The target is adenylylsulfate kinase from Halarchaeum, shown here as a sequence that may be one domain of it.

Target sequence: MRLLLCGPPGAGKSTLATRLQWRLARRSVGCAVYRSDDYARRTYERLHERARAPRDCIVDATFHRRAWRERFRELADTRLVHVTADRDTCLRRDRARDGIGRAGVEAVYSALEEAPPDADFTLDTEILPVETALDLLDARVREWYDLRPGRAVSPLARRGD

Starting design, a minibinder of 64 residues: MSKPITFRNSEEQRKFFTFILKESDVDVDPDMTNKELGALLIEYIGDIAKKDFEEVKELMAKEE

Predicted structure:
């Protein structure tokens, strides 16, 4: 499974990625975390190269550009999670970490204020304490693992693949 | 609450240009001036597929 976290800086993606990786490890599921912040150049191309490997991964980036969301979606077993919070919360968190600055946060937030049409799940970290948000994400990820070929048939699964 | 996007100084402008270019996988040389970075951003808007152009166009429109 390839889990793409999508959302503005300051929404909580990095924390959720790290915490979910720990929960998966406790269940003997090895999951790599690839972060856009770890690359200075060719960032999305290098993330895409890493995500092609036949291993479970979490990709922590904004994914505010549709072209990259579409390209990563071509990889098998990909899920897109939209992570959001209020605009002022994102700005405050970015400033507290000396992040990318107001103009960049505003730009990405405007592009991702609403969930992308292809988002598989939306998680609002403004309303939810981090542990509750993580519980919901973890429950949804476990459901997605159960829907993989050869595991189980969801009673809510649609026909027409 | 909608706020106009403004740059208080050249450092804030540089952070914005650098971030947007990185998000488009455009390589940025640390020695580039803000003028060069801005020109590069405009060049890449013109080369980007039209479906991505509206996102960048909205961002650039709020700077003025």
């Amino acid at each position: 499974m390839r889990l793409l976290l999508c959302g503005p800086p300051g929404a909580g993606k990095s924390t959720l990625a790290t915490r979910l990786q720990w929960r998966l490890a406790r269940r003997s599921v090895g999951c790599a975390v690839y972060r856009s912040d770890d690359y200075a150049r060719r960032t999305y191309e290098r993330l895409h190269e890493r995500a092609r490997a036949p291993r479970d991964c979490i990709v922590d980036a904004t994914f505010h550009r549709r072209a990259w969301r579409e390209r990563f979606r071509e990889l098998a077993d990909t899920r897109l999670v939209h992570v959001t919070a209020d605009r002022d919360t994102c700005l405050r968190r970015d400033r507290a970490r000396d992040g990318i600055g107001r103009a960049g946060v505003e730009a990405v937030y405007s592009a991702l204020e609403e969930a992308p049409p292809d988002a598989d799940f939306t998680l609002d970290t403004e309303i939810l304490p981090v542990e509750t948000a993580l519980d919901l994400l973890d429950a949804r990820v476990r459901e997605w693992y159960d829907l993989r070929p050869g595991r189980a048939v969801s009673p809510l699964a649609r026909r027409g693949d | 609450m909608s706020k106009p996007i403004t740059f208080r100084n050249s450092e804030e402008q540089r952070k914005f240009f650098t971030f947007i270019l990185k998000e488009s996988d455009v390589d940025v040389d640390p020695d580039m001036t803000n003028k060069e970075l801005g020109a590069l951003l405009i060049e890449y808007i013109g080369d980007i597929a039209k479906k991505d152009f509206e996102e960048v166009k909205e961002l650039m429109a709020k700077e003025e």

Nobody has measured binding for any of these designs; every structure and every effect described here was computed by a structure prediction model.

## Trial 1: V28I

Val28 sits in a loop of the binder and has no lasting contact with the target. Does a slightly larger hydrophobic side chain make a difference there?

Result: Predicted binding is reduced, and the starting design remains the running best. The model does not settle on a reliable placement for Ile28. Since Val28 touches nothing to begin with, the contacts do not explain the loss.

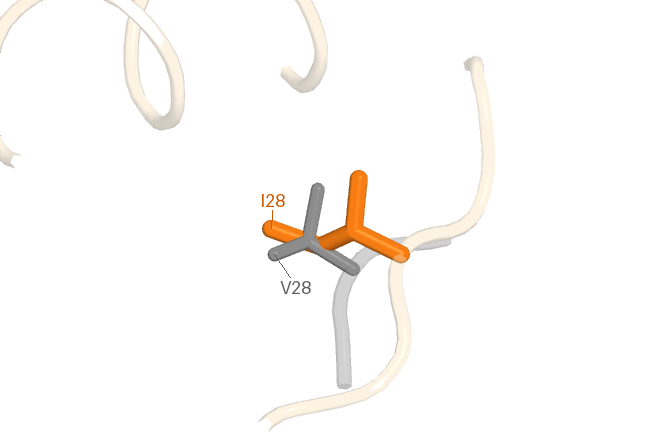
V28I, with the original Val28 in gray and the new Ile28 in orange; no target residue, which would be blue, is close enough to be drawn. Only one of the repeated predictions is pictured each time, with dashes for its possible hydrogen bonds; some don't hold up in repeat predictions, and the text doesn't count them.

## Trial 2: E55D

Glu55, on the binder's helix 3, only grazes the target's His64, Arg65, Arg66 and Arg69. What happens if the acid stays but its side chain gets shorter?

Result: Predicted binding is unchanged, so the running best stays as it is. The binder's pose shifts, and Asp55 holds no steady contact. A grazing contact probably had little to lose, and the negative charge is kept.

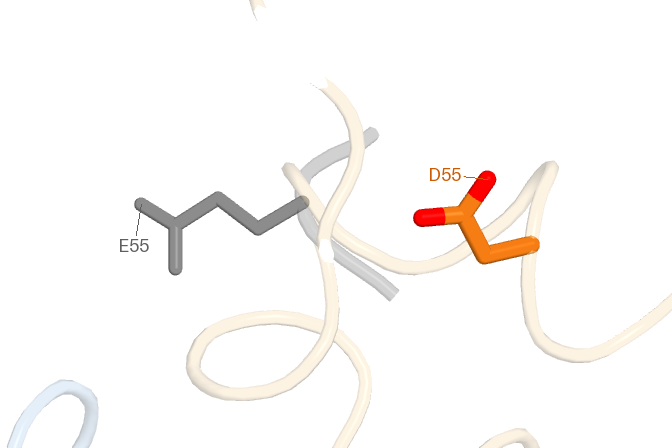
E55D, with the old binder laid onto the new pose; no target residue is near enough to appear.

## Trial 3: F19L

Phe19, on helix 1, packs against Ile100, Gly104 and Val108 of the target. Can leucine, which is hydrophobic but smaller and not aromatic, fill the same place?

Result: The variant is inferior by the score, and Phe19 stays in the running best. No trustworthy placement emerges for Leu19. The likely reason is size: leucine offers less surface to this greasy patch than phenylalanine does.

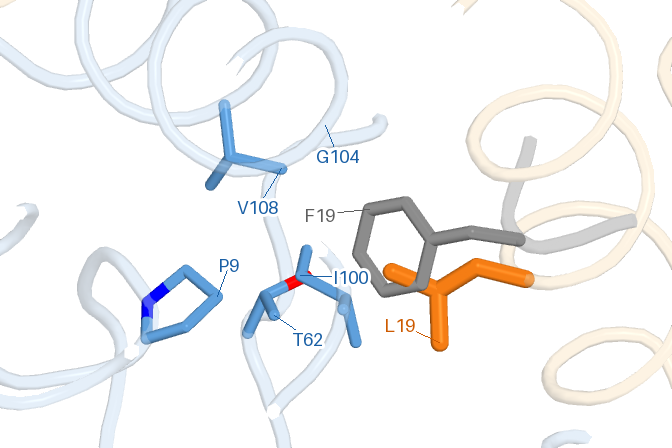
F19L, laid onto the earlier design's pose, with the target's Pro9, Thr62, Ile100, Gly104 and Val108.

## Trial 4: I20F/D25Q

Two substitutions arrive together. Ile20, on helix 1, lightly brushes the target's Ala107. Asp25, in the loop that follows, packs on Arg42, Thr43, Tyr44 and Trp68 and hydrogen-bonds to the backbone of Thr43, Tyr44 and Glu45. Does a bulkier residue 20 make up for a residue 25 without its charge?

Result: Predicted binding is reduced, and neither substitution is kept. The model is unsure where Phe20 and Gln25 go. Losing the negative charge beside Arg42 may contribute, but the pair cannot be split into separate effects.

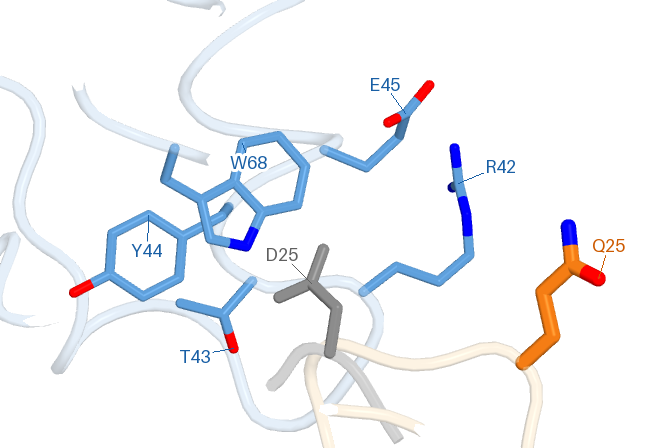
D25Q, laid onto the earlier design's pose, with the target's Arg42, Thr43, Tyr44, Glu45 and Trp68.

## Trial 5: S24N

Ser24, near the end of helix 1, hydrogen-bonds to the target's Arg65. Will asparagine, larger but also polar and uncharged, serve as well?

Result: Predicted binding is unchanged, and the running best keeps Ser24. The placement of Asn24 is uncertain, so whether the bond to Arg65 survives is an open question. Similar polarity may be why the swap is tolerated.

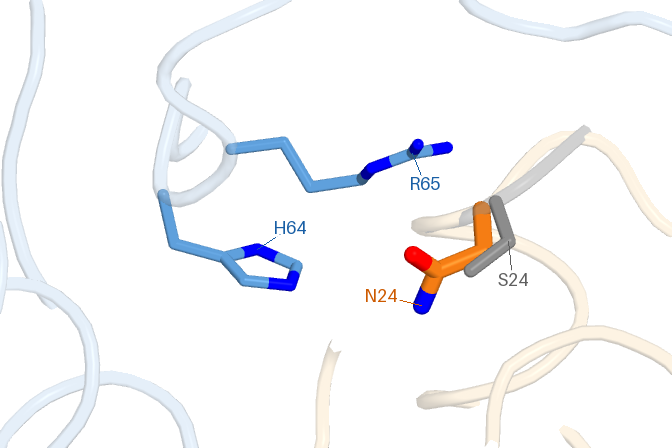
S24N, beside the target's His64 and Arg65.

## Trial 6: K22L

Lys22, on helix 1, hydrogen-bonds to the backbone of the target's Ser36 and Tyr39 and packs on Thr43. How much depends on its polar end, if leucine supplies only a hydrophobic side chain?

Result: The variant is inferior by the score, and Lys22 stays. Leu22 has no dependable modelled position. Its side chain cannot hydrogen-bond at all, so the two bonds to the target's backbone have no replacement, which probably accounts for the drop.

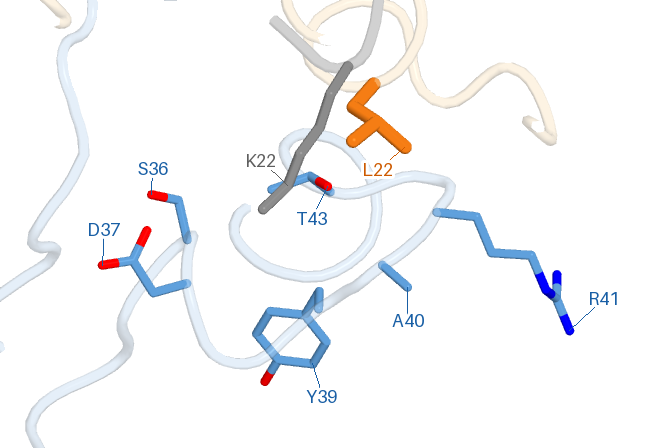
K22L, laid onto the earlier design's pose, with Ser36, Asp37, Tyr39, Ala40, Arg41 and Thr43 of the target.

## Trial 7: F19K/L59F

This trial returns to Phe19 and its contacts with Ile100, Gly104 and Val108, now putting lysine there. At the same time Leu59, on helix 3 and without steady target contact, becomes phenylalanine. Is a positive charge acceptable at position 19?

Result: Predicted binding is reduced, and the running best is untouched. Neither new side chain is placed with confidence. A charged group suits a hydrophobic patch poorly, which is a plausible cause, although L59F could also play a part.

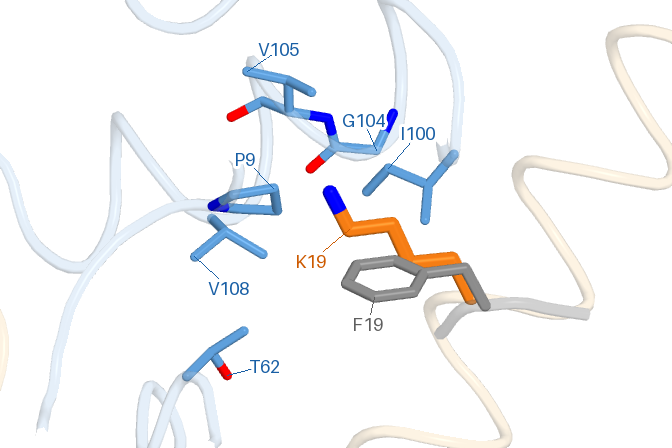
F19K, laid onto the earlier design's pose, with the target's Pro9, Thr62, Ile100, Gly104, Val105 and Val108.

## Trial 8: E23R/D52W

Glu23, on helix 1, packs on and hydrogen-bonds to the target's Tyr44, Thr62 and His64. Asp52, on helix 3, forms a salt bridge with Arg65. What if the first acid becomes a base and the second a large aromatic?

Result: The double variant is inferior by the score, and both acids remain. The model gives no firm position for Arg23 or Trp52. Removing two negative charges near Arg65 and His64 may be costly, but the trial does not show which change matters more.

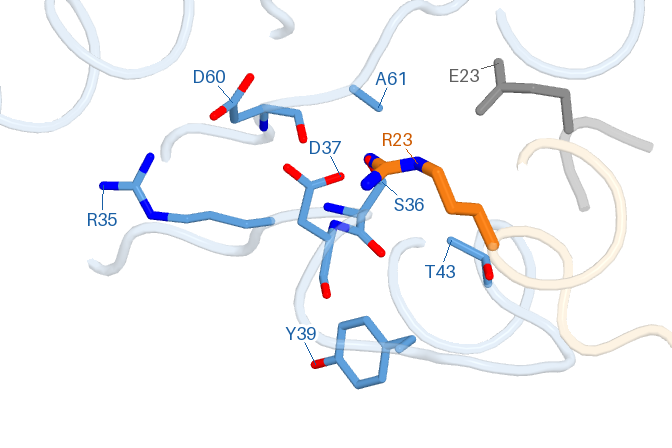
E23R, laid onto the earlier design's pose, with the target's Arg35, Ser36, Asp37, Tyr39, Thr43, Asp60 and Ala61.

## Trial 9: F19R/D52P

Here arginine takes the place of Phe19, which packs on Ile100, Gly104 and Val108, while proline replaces Asp52, the salt-bridge partner of the target's Arg65. Does arginine, the longer base, manage at position 19?

Result: Predicted binding is reduced, and the running best stands. Arg19 and Pro52 both lack a reliable placement. Charge against a greasy patch is again a reasonable suspect, yet Pro52 also gives up the salt bridge, so the blame cannot be assigned.

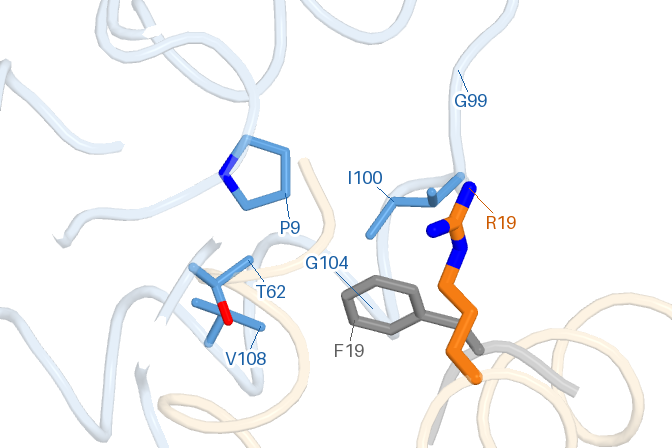
F19R, laid onto the earlier design's pose, with the target's Pro9, Thr62, Gly99, Ile100, Gly104 and Val108.

## Trial 10: E23D/D27S

Glu23, with its contacts to Tyr44, Thr62 and His64, is shortened to aspartate. Asp27, a loop residue that packs on the target's Arg41 and hydrogen-bonds to the backbone of Arg42, becomes serine. Is the charge at 23 enough if its side chain is shorter and the charge at 27 is gone?

Result: The pair is inferior by the score, and neither change is carried forward. Both new residues are modelled without confidence. Asp23 may be too short to keep its contacts, and Ser27 brings no charge to Arg41; either or both could matter.

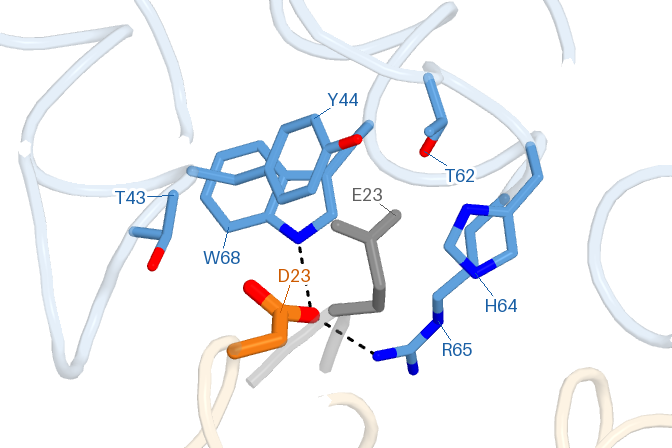
E23D, with the target's Thr43, Tyr44, Thr62, His64, Arg65 and Trp68.

## Trial 11: D27E

Asp27 is now changed alone. It packs on Arg41 and hydrogen-bonds to the backbone of Arg42. Will glutamate, with the same charge on a longer side chain, do the same work?

Result: Predicted binding is reduced, and Asp27 stays in the running best. Where Glu27 lies is unclear. Because the charge is preserved, the extra length is the likelier problem.

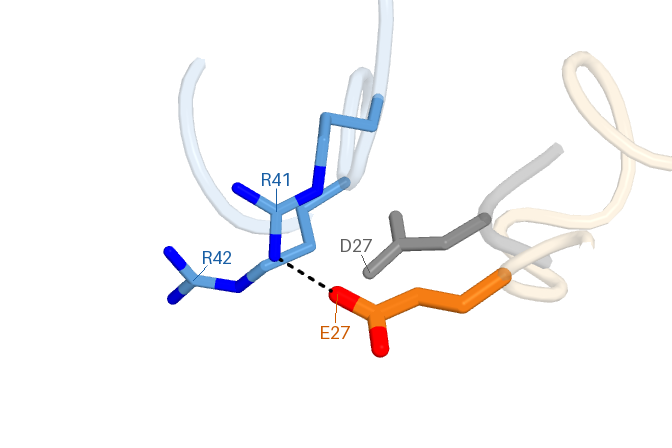
D27E, beside the target's Arg41 and Arg42.

## Trial 12: I20M/D31S

Ile20 on helix 1 barely reaches the target's Ala107, and Asp31, in a loop, has no steady target contact. What do methionine at 20 and serine at 31 do together?

Result: The variant is superior by the score, and both substitutions enter the running best. The pose shifts; Met20 now packs on Ala107, while Ser31 still touches nothing lasting. Asp27 loses its hydrogen bond to the backbone of Arg42. Methionine's longer hydrophobic side chain may explain the gain, but the two changes were never separated.

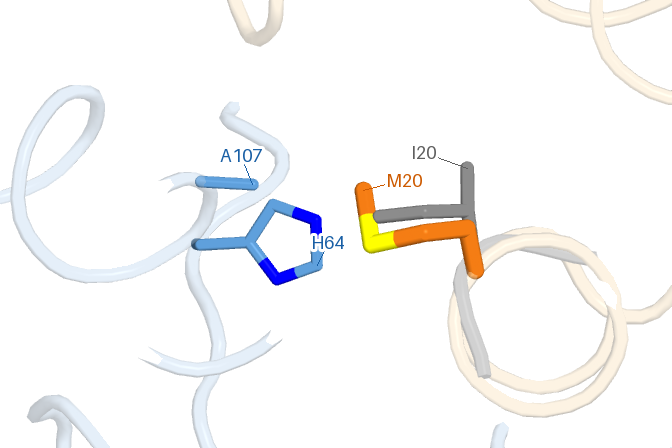
I20M, with the target's His64 and Ala107.

## Trial 13: I45P

Ile45 lies in a loop and makes no steady contact with the target. Can proline matter at a position that touches nothing?

Result: Predicted binding is greatly improved, and Pro45 joins Met20 and Ser31 in the running best. Pro45 itself still has no target contact. Elsewhere, Ser2 gains a hydrogen bond to Arg87, and Ile5 and Phe16 now pack on Ala107, while Lys15 gives up a salt bridge with Asp98. Proline stiffens a chain, which may help indirectly, but the contacts do not prove it.

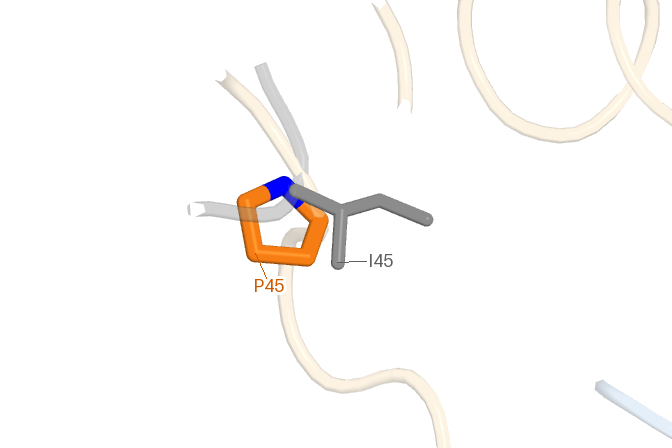
I45P, where no target residue is close enough to be drawn.

## Trial 14: T6V/D47P

Two loop residues change. Thr6 hydrogen-bonds to the target's Arg102; Asp47 packs on Arg65 and hydrogen-bonds to the backbone of Arg66. Can valine and proline, both nonpolar, stand in for them?

Result: Predicted binding is greatly reduced, and the running best keeps Thr6 and Asp47. Val6 has no steady contact, and Pro47 packs on His64 and Arg65. Lys15 regains its salt bridge with Asp98, but the contacts of Ser2 with Arg87, of Glu23's backbone with Trp68 and of Ala49 with Ser110 disappear. Neither new side chain can hydrogen-bond, a likely shared weakness, though their shares are unknown.

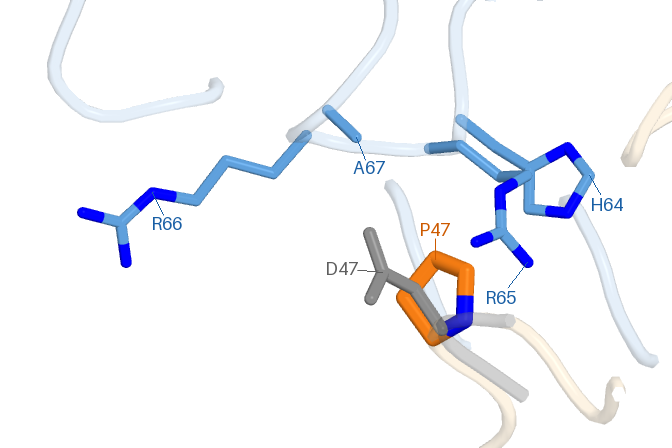
D47P, with the target's His64, Arg65, Arg66 and Ala67.

## Trial 15: E12Q

Glu12, on helix 1, forms a salt bridge with the target's Arg102. Is glutamine, nearly the same size but uncharged, a fair substitute?

Result: The variant is inferior by the score, so Glu12 is retained. The pose shifts, and Gln12 only skims Asp98 and Gly99. Lys3, Arg8 and Lys15 pick up new polar contacts with Arg102 or Asp98, while Ser2 loses Arg87, Ile5 loses Ala107 and Phe7 loses Ala103. The missing charge opposite Arg102 is the probable cause.

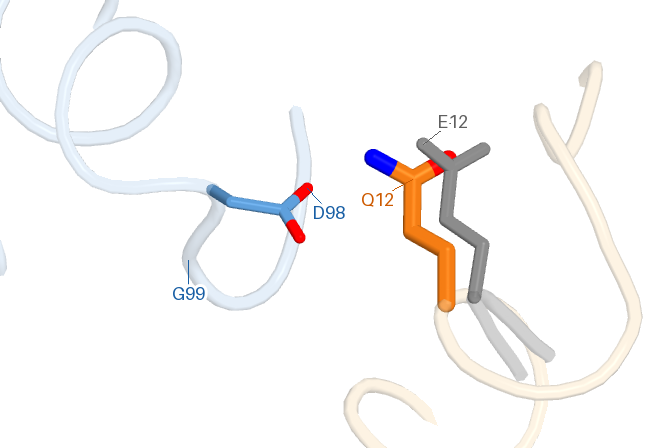
E12Q, with the old binder laid onto the new pose, near the target's Asp98 and Gly99.

## Trial 16: A49S

Ala49, in a loop, packs on the target's Ser110 and Glu114. Does adding a small polar group here help or hurt?

Result: Predicted binding is reduced, and Ala49 stays. Ser49 scarcely meets Ser110 and Glu114. Ser2 also loses its bond to Arg87 and Ile5 its packing on Ala107, while Lys51 moves away from the like-charged Arg87. Serine's polarity may suit this packing spot less well than alanine.

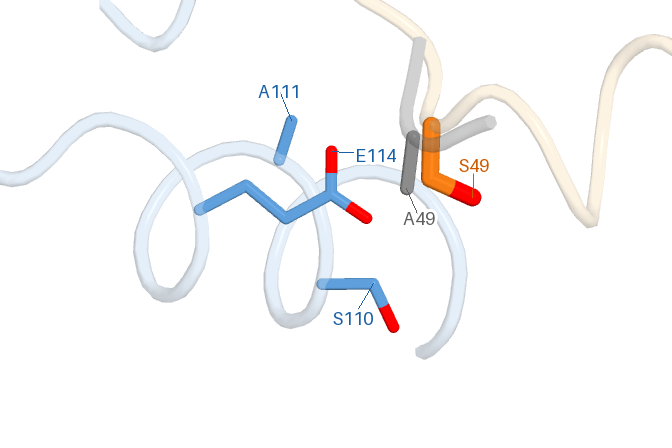
A49S, beside the target's Ser110, Ala111 and Glu114.

## The final design

The overall best carries I20M/D31S/I45P, and its predicted binding is greatly improved over the starting design.

Final design: MSKPITFRNSEEQRKFFTFMLKESDVDVDPSMTNKELGALLIEYPGDIAKKDFEEVKELMAKEE

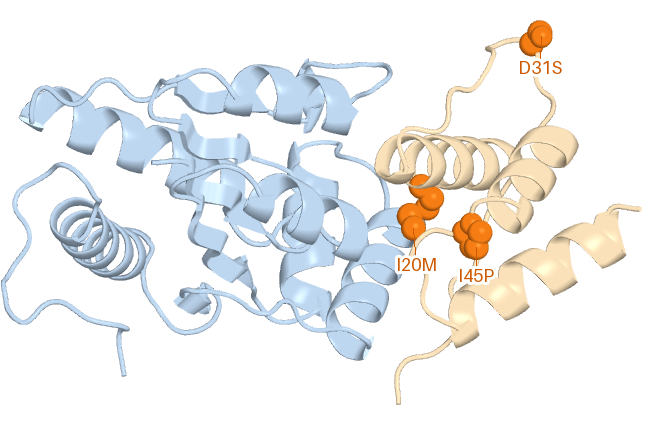
The whole final complex, with the target in pale blue, the binder in pale orange and the side chains that differ from the start as orange spheres.

## What this target wants from a binder

The predictions favor a hydrophobic face on helix 1 and its neighboring loop. Phe19 belongs against Ile100, Gly104 and Val108: leucine does worse alone, and lysine and arginine do worse in pairs. Ile5, Phe7 and Phe16 pack around Ala103, though none of them was varied. At position 20, methionine reaching Ala107 is favored, with the doubt that D31S came along.

Around this face, the target's arginines favor acids of the right length. Glu12 pairs with Arg102, and losing only its charge hurts. Asp27 faces Arg41, and glutamate is no substitute. Asp25, Glu23 and Asp47 also look worth keeping, but they changed only in pairs, as did Thr6, which bonds to Arg102. Asp52's own role is equally unsettled.

Lys22 should keep a side chain able to hydrogen-bond to the backbone of Ser36 and Tyr39, and Ala49 is best left small and nonpolar. Position 24 accepts serine or asparagine.

What to avoid, then, is charge at position 19, lost charge opposite Arg102, and a longer acid at 27. Residues that touch nothing still deserve attention: V28I hurts and I45P helps greatly, for reasons the contacts leave open.